# Side-chain swaps in a minibinder against a Mur ligase domain

The target is a Mur ligase C-terminal domain-containing protein from Cyanobacteriota.

Target sequence: MQWLNWRDRLLLIDGAHNPAGAEMLRHYVDHSDRVSHPVRWVIGMLKTKDHEDIFKALLRSGDSLYLVPVPDHLSADLEPLVTLATTVCPGLKECNVYDDVMAGLEASVRENERNSTIVLCGSLYLIGHFFKLTAVETQH

Starting minibinder sequence: MGYKIIVKKGKNKVIEIEIIDEEDPEEIITVYAGLIVDEEKGEIYFFLLGFTLPKDEDEDEKEKKIKKILKKYKKKIIKIIKKLIEEDNQ

Predicted structure:
Amino acid sequence: MQWLNWRDRLLLIDGAHNPAGAEMLRHYVDHSDRVSHPVRWVIGMLKTKDHEDIFKALLRSGDSLYLVPVPDHLSADLEPLVTLATTVCPGLKECNVYDDVMAGLEASVRENERNSTIVLCGSLYLIGHFFKLTAVETQH
Amino acid sequence: MGYKIIVKKGKNKVIEIEIIDEEDPEEIITVYAGLIVDEEKGEIYFFLLGFTLPKDEDEDEKEKKIKKILKKYKKKIIKIIKKLIEEDNQ
């Protein structure tokens, strides 16, 4: 788990991509004084993961979910994930899909008046892609 | 040896580690790791955050391979990190 500043926001990043990793992330989220609830989740997952168990571990009523593709890999179809997430957690404040990780992150910052914690997770490839994009943006 | 290791320091206590297979040098695995520096104990720790690939591979198999390489080259990686930190302080 790694905290960083992104576009004047504090972002929590974790490579959780299986139920065990998701449970560890949930434990941290539940016990850390730095985490402001409800959480805003930016999640991208590969097709082969245990999507339902990951959502059950992470999502809580009042949370928001921003689903993004994992580029250049076997990304899960996002629309079935919307249905699954809203079935697993009917109390989600919102659950939307976005074209890429940056669009999802931008949406998670927009209308974040309570300064709720933003968490980026779901795939080590997604996290790698995020760092690749932001390394280019920040190497001035 | 098997692998060439290049370490670059990034922002927000994140480091970039390029792992190059010496038998296939066009295959570059880029790893992003978090860095923890305990100045009181003089200790440095790093941990996997994410990675990129030039081709599709199973994420769990790739993670296992990368962790094994990072463990094998841990001392070398820490040595390079210490040098990079000293250069930043000058």

Every structure here is a computed model of target and binder, and every binding outcome is a prediction rather than a measurement.

## 1. D56E

Is D56E bad news for binding?

Prediction: No, it is neutral news. In a binder loop, Asp56 hydrogen-bonds to target His73. The longer glutamate gives up that bond and rests against target His73 and Leu74, apparently an even trade. The starting design remains the parent, the best design so far and the basis for the next mutant.

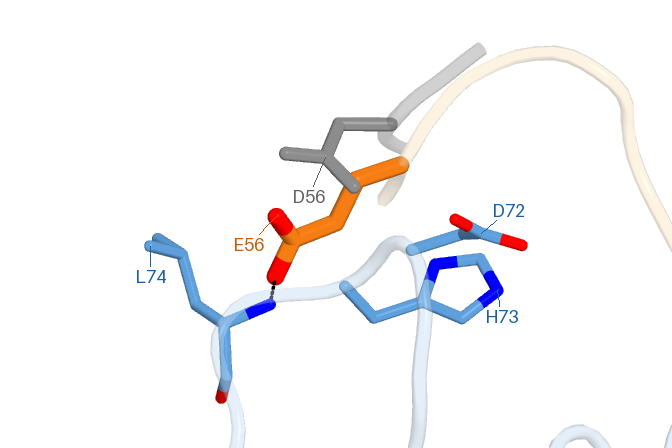
D56E near target Asp72, His73 and Leu74, with the old side chain gray, the new one orange and target residues blue. Dashes in these pictures mark polar contacts in a single prediction; a bond that most other predictions lack is treated as absent in the text.

## 2. G50V

Is G50V a gain, a loss or neutral for binding?

Prediction: A large loss. Gly50, on binder strand 4, just grazes target Leu124, Ile127 and Gly128. With valine, the binder cannot be placed reliably on the target. There may be no room for a branched side chain here, and the parent keeps glycine.

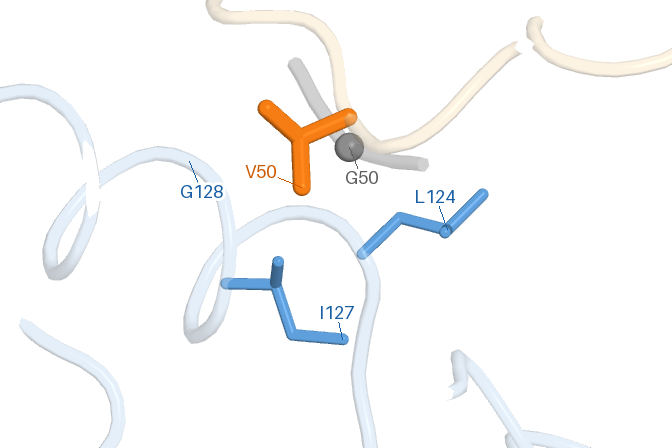
G50V with target Leu124, Ile127 and Gly128.

## 3. E57L and E59I

Which direction does binding move with E57L and E59I?

Prediction: It stays about flat. Binder loop position 57 loses its backbone hydrogen bond to target Tyr125. On the binder helix, replacing Glu59 removes a salt bridge to target Lys49 and hydrogen bonds to target Ser123 and Leu124. Ile59 lies against target Leu46, Asp72 and Tyr125, and this packing may compensate. Neither swap is kept.

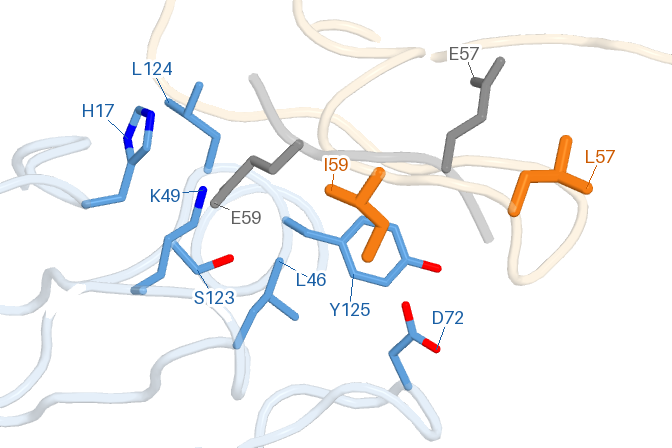
E59I and E57L with target residues including Leu46, Lys49, Asp72 and Tyr125.

## 4. K13L and L49H

Can K13L with L49H be regarded as beneficial for engaging the target?

Prediction: No, the pair is detrimental. Binder loop position 13 only brushes target Gln2 either way. On strand 4, Leu49 touches target Gln2 and Phe131, whereas histidine hydrogen-bonds to the glutamine and leaves the aromatic ring. Losing that hydrophobic contact is a plausible cause, though neither swap is tested alone. The parent stands.

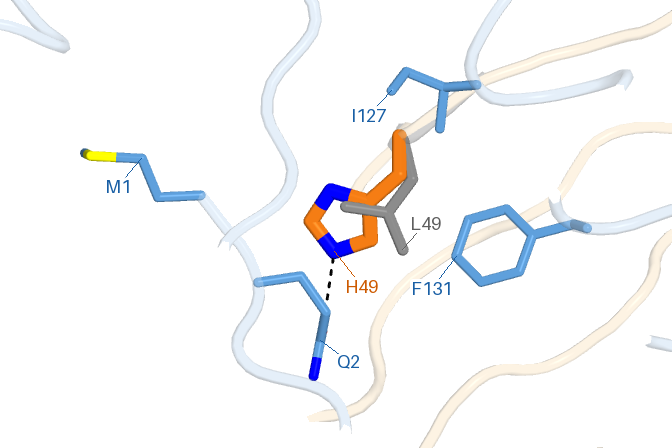
L49H with target Met1, Gln2, Ile127 and Phe131.

## 5. N12Q, G34Q and T52V

Are N12Q, G34Q and T52V together neutral as far as binding goes?

Prediction: No, they are beneficial. In a binder loop, Gln12 loses a backbone hydrogen bond to target Gln2 but adds packing against target Asn5. On strand 3, Gln34 hydrogen-bonds to target Gln2, which glycine scarcely reaches. On strand 4, Val52 keeps contact with target Gly128 and adds target Lys132. The credit cannot be divided here, and all three swaps enter the new parent.

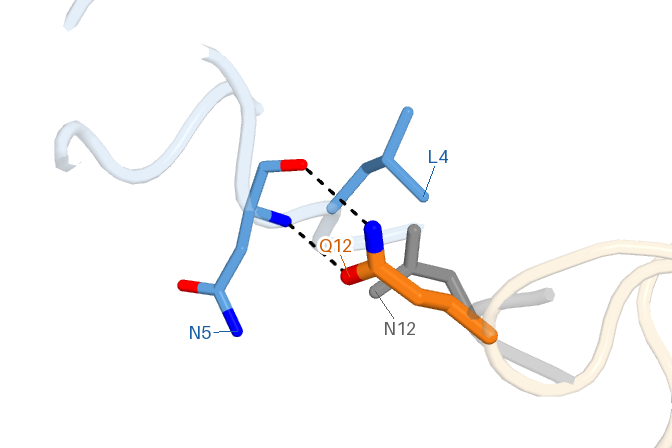
N12Q with target Leu4 and Asn5.

## 6. Q12N, V52T and D56N

Are Q12N, V52T and D56N bad news for binding?

Prediction: Yes, binding suffers. Binder Asn12 regains its backbone bond to target Gln2 but lets go of target Asn5, and Thr52 loses target Lys132. Asn56 leaves target His73, bonding to the backbone of target Pro71 and touching target Asp72. Any of these shifts could be responsible, and none is kept.

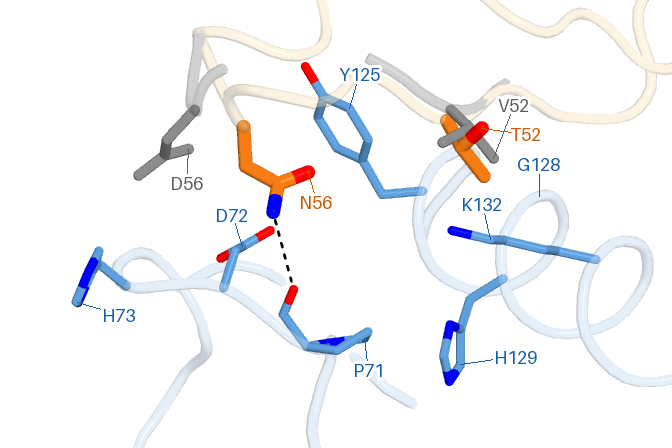
D56N and V52T with target residues including Pro71, Asp72, His73 and Lys132.

## 7. Q34L

Would you label Q34L a gain, a loss or neutral?

Prediction: A loss. Binder Leu34 still rests against target Gln2, but its hydrocarbon side chain cannot form the hydrogen bond. This suggests that the polar pairing matters beyond simple contact, and Gln34 stays.

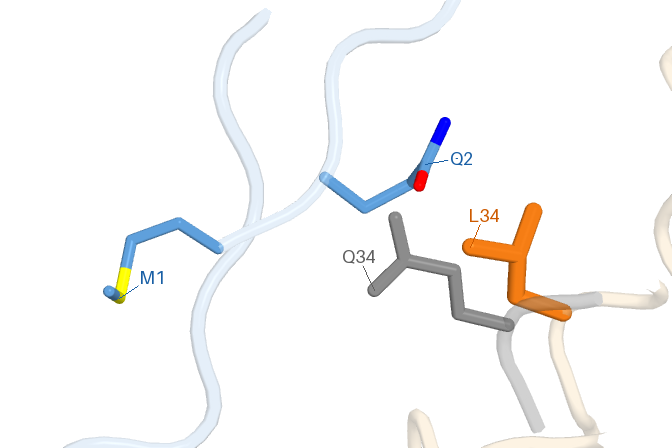
Q34L with target Met1 and Gln2.

## 8. F51L and K62L

Which way does binding move with F51L and K62L?

Prediction: Upward. On binder strand 4, Leu51 preserves the backbone-to-backbone hydrogen bond with target Leu124 and the packing against target Leu124 and Tyr125. On the helix, Leu62 settles against that tyrosine, which lysine hardly meets. Elsewhere, binder Leu53 and Asp56 lose packing with target Tyr125 and His73, respectively. This mutant becomes the parent, though it cannot show which swap helps.

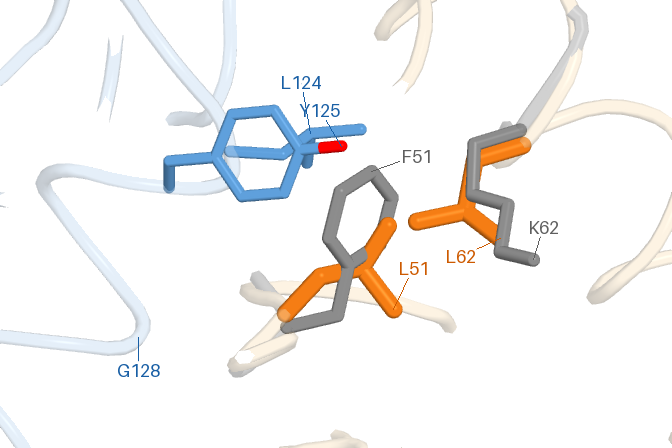
F51L and K62L with target Leu124, Tyr125 and Gly128.

## 9. K13D and Q34N

Do K13D and Q34N benefit engagement of the target?

Prediction: No, they are inconsequential. Binder position 13 remains at the fringe of target Gln2. The shorter Asn34 loses packing against that glutamine but retains the hydrogen bond, consistent with the bond being the useful part. Binder Leu48 also slips off target Leu124. The parent is unchanged.

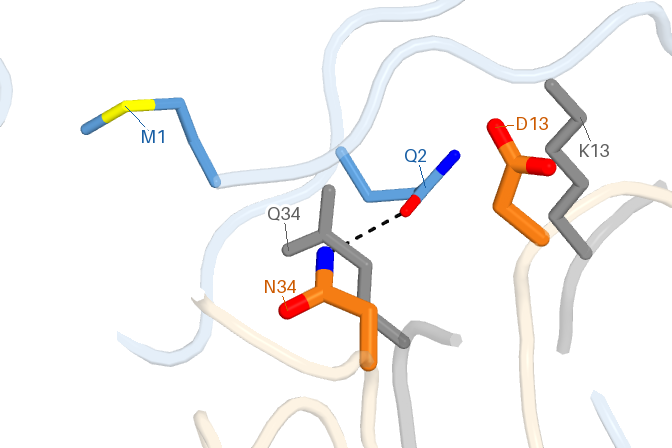
Q34N and K13D with target Met1 and Gln2.

## 10. L51F

Is L51F a neutral change for binding?

Prediction: No, it is beneficial. Binder Phe51 has the same partners as leucine, target Leu124 and Tyr125, but its broad ring may cover them better. Binder Glu59 gains a hydrogen bond to the backbone of target Tyr125, while Leu48 eases away from target Leu124.

This mutant becomes the parent. It differs from mutant 5 only by K62L, so the predicted advance over that design belongs to Leu62.

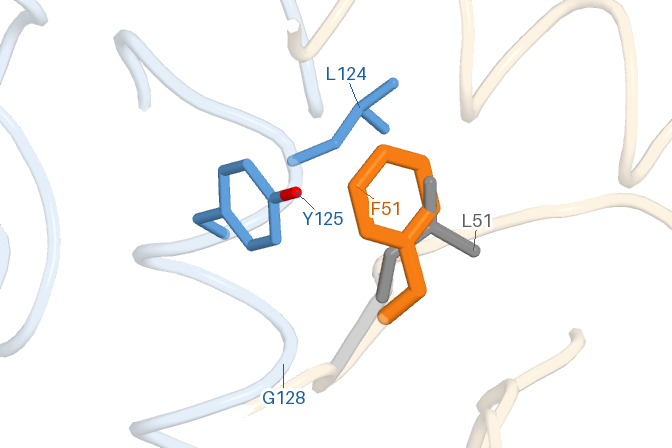
L51F with target Leu124, Tyr125 and Gly128.

## 11. K13N

Does K13N spell trouble for binding?

Prediction: No, it is neutral. Neither side chain at this binder loop position holds on to the target. Contacts appear elsewhere, including binder Phe47 against target Met1 and a backbone bond from binder Leu53 to target His73, without evident benefit. Lys13 stays.

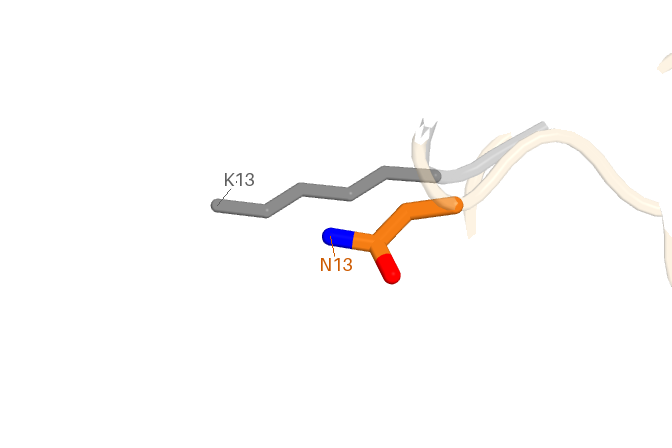
K13N, with no target residue close enough to draw.

## 12. E59K

Does E59K count as a gain, a loss or neutral?

Prediction: A large loss. Binder Glu59 forms a salt bridge with target Lys49 and hydrogen-bonds to target Ser123 and the backbone of target Leu124 and Tyr125. Lysine abandons most of this network and pairs with target Asp72, while binder Glu57 and Leu62 lose their hold on target Tyr125.

Since isoleucine is tolerated in mutant 3, the lost bonds alone seem an insufficient explanation. A positive charge at a site suited to a negative one is the likelier problem. Glu59 stays.

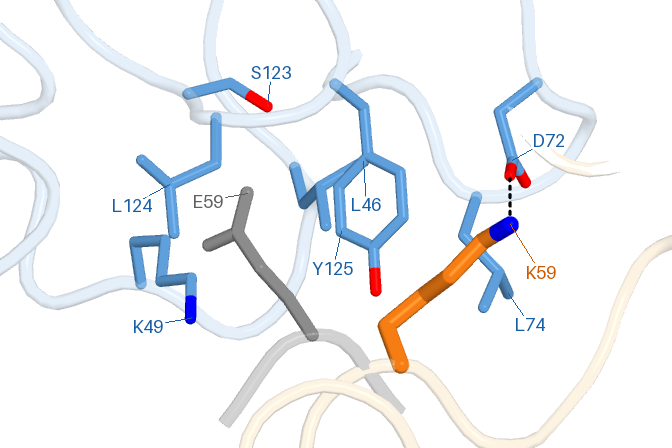
E59K with target residues including Lys49, Asp72, Ser123 and Tyr125.

## 13. K67Q

Where does binding go with K67Q?

Prediction: Nowhere; it stays about level. Position 67 on the binder helix makes no lasting target contact as lysine or glutamine, which probably explains why its charge matters little. The swap is not kept.

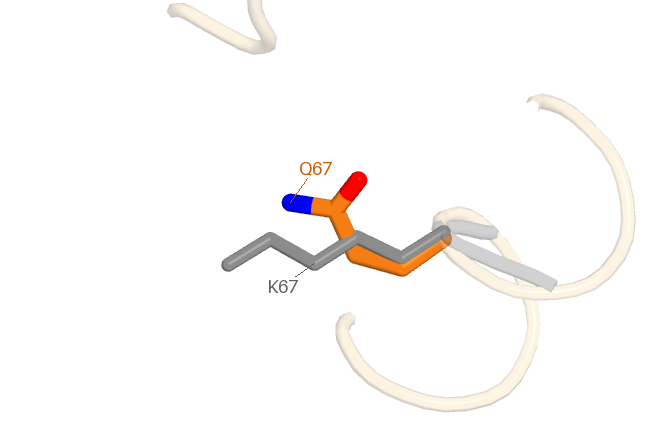
K67Q, with no target residue near enough to show.

## 14. V52S, E57K and L62E

Can V52S, E57K and L62E together be considered beneficial?

Prediction: No, they are strongly detrimental. Binder Ser52 loses valine's contacts with target Gly128 and Lys132, and Glu62 only skims target Tyr125. Lys57 keeps its bond to that tyrosine, made through the binder backbone. Replacing nonpolar packing with polar side chains may explain the drop, but no swap is isolated. The parent stands.

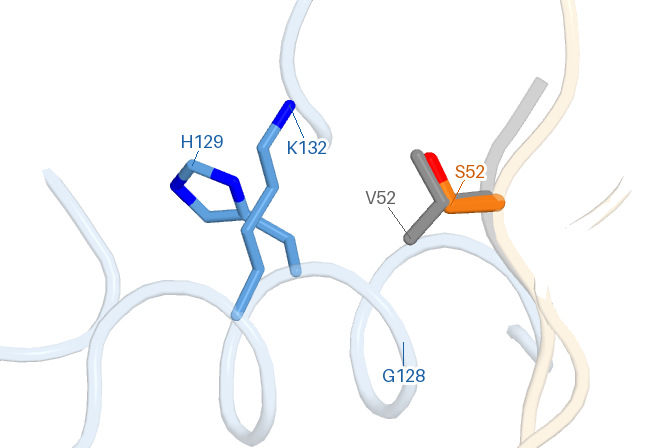
V52S with target Gly128, His129 and Lys132.

## 15. K13N and I19L

Are K13N and I19L neutral as far as binding goes?

Prediction: Yes, neutral. Binder positions 13, in a loop, and 19, on strand 2, have no stable target partner before or after. Neither swap is carried forward.

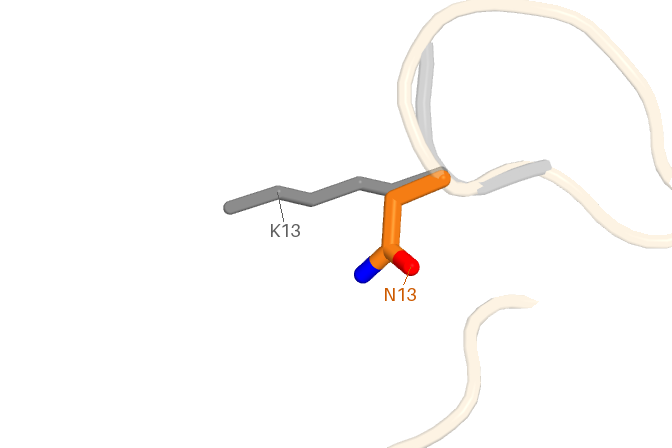
K13N in this mutant, with no target residue within drawing range.

## 16. K13N, P54D and D88E

Are K13N, P54D and D88E bad news for binding?

Prediction: No, the news is neutral. Binder position 13 and helix position 88 stay out of regular contact. In a binder loop, Asp54 brings a negative charge near target Asp72, where proline has no steady partner. Like charges repel, yet no net cost emerges, perhaps because binder Gln12 and Phe47 gain contacts with target Asn5 and Met1. The parent is retained.

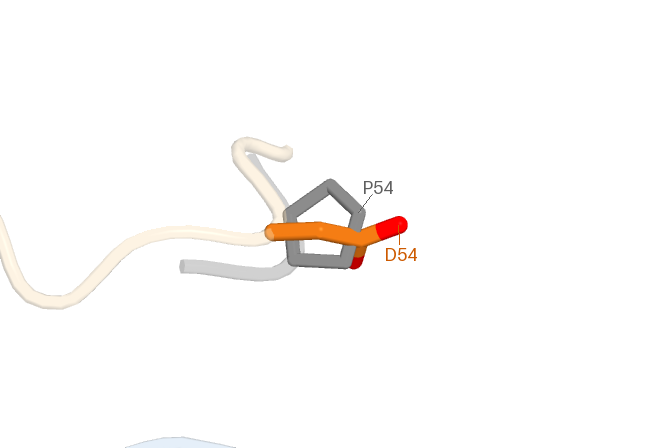
P54D, with no target residue close enough to draw.

## 17. L48A and L49T

Is the L48A and L49T mutant a gain, a loss or neutral?

Prediction: A large loss. On binder strand 4, Ala48 gives up a faint contact with target Leu124. Thr49 hydrogen-bonds to target Gln2 but no longer packs against it or target Phe131, and binder Gln34 loses its own bond to that glutamine. As in mutant 4, a polar residue at 49 seems a poor substitute for leucine, though both mutants carry a second swap. Both leucines stay.

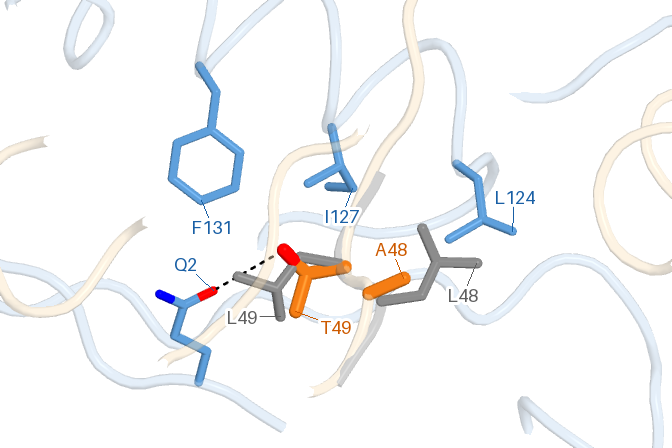
L49T and L48A with target Gln2, Leu124, Ile127 and Phe131.

## 18. G50L and E63A

Which direction does binding take with G50L and E63A?

Prediction: Sharply downward. The mutant yields no dependable bound arrangement. In the parent, helix residue Glu63 hydrogen-bonds to target His17 and touches target Leu124, and alanine could not make that side-chain bond. Crowding at binder position 50 may suffice, judging by G50V, so the cost of E63A is unknown. Neither swap is kept.

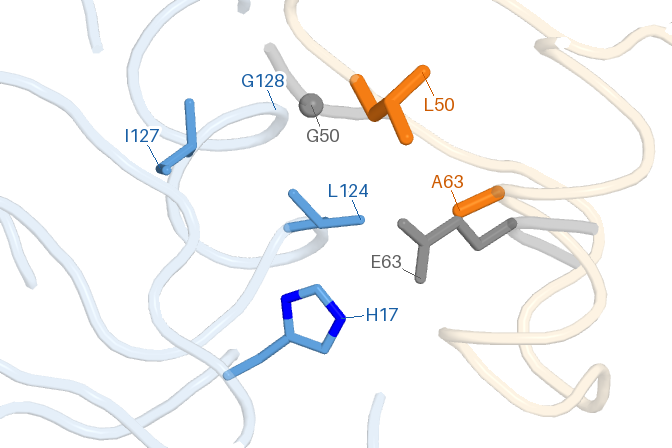
G50L and E63A with target His17, Leu124, Ile127 and Gly128.

## 19. K11T

Can K11T be regarded as beneficial for binding?

Prediction: No, it is inconsequential. Lys11, on binder strand 1, leans on target Thr138. Threonine loses this contact, which appears dispensable. The parent keeps lysine.

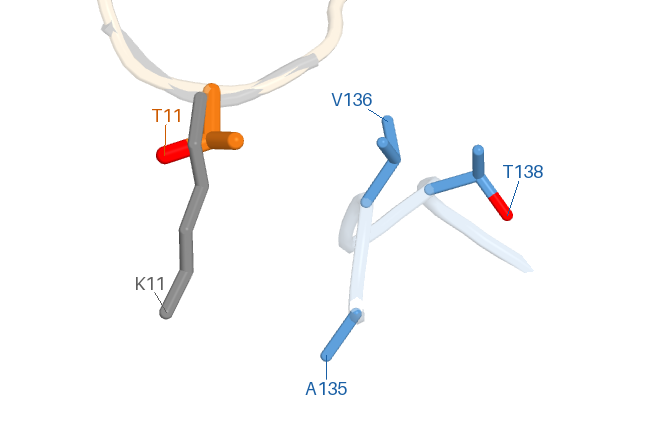
K11T with target Ala135, Val136 and Thr138.

## What the target wants from a binder

The best design is mutant 10, which carries N12Q, G34Q, T52V and K62L. It is predicted to bind far better than the start, with a confidently modeled interface.

Final sequence: MGYKIIVKKGKQKVIEIEIIDEEDPEEIITVYAQLIVDEEKGEIYFFLLGFVLPKDEDEDELEKKIKKILKKYKKKIIKIIKKLIEEDNQ

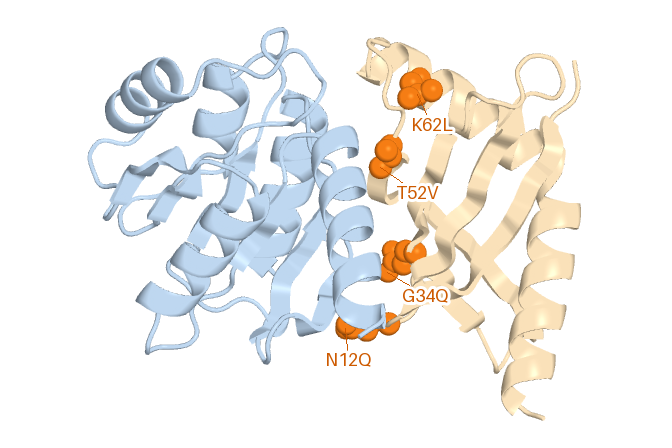
The final complex, with the target pale blue, the binder pale orange and side chains that differ from the start as orange spheres.

The predictions favor nonpolar packing along the target stretch from Leu124 to Lys132. On the binder, that means Phe51 over leucine, Leu62 against target Tyr125 and, on evidence from combined swaps, Leu49 and Val52. Binder Val14 and Tyr32 also cover target Phe131, though neither is varied.

Around this patch, they favor matched polar groups: an amide at binder position 34 for target Gln2, and Glu59 facing target Lys49 and Ser123, although isoleucine there is tolerated alongside E57L. The best design also sets Gln12 against target Leu4 and Asn5, and Asp60 and Glu63 against target His17, but their separate contributions are untested.

The predictions argue against replacing binder Gly50 with a bulky residue, placing lysine at 59 or leucine at 34, and probably against polar replacements at 49, 52 and 62. The swaps tried at binder positions 11, 13, 19, 67 and 88 offer no predicted gain.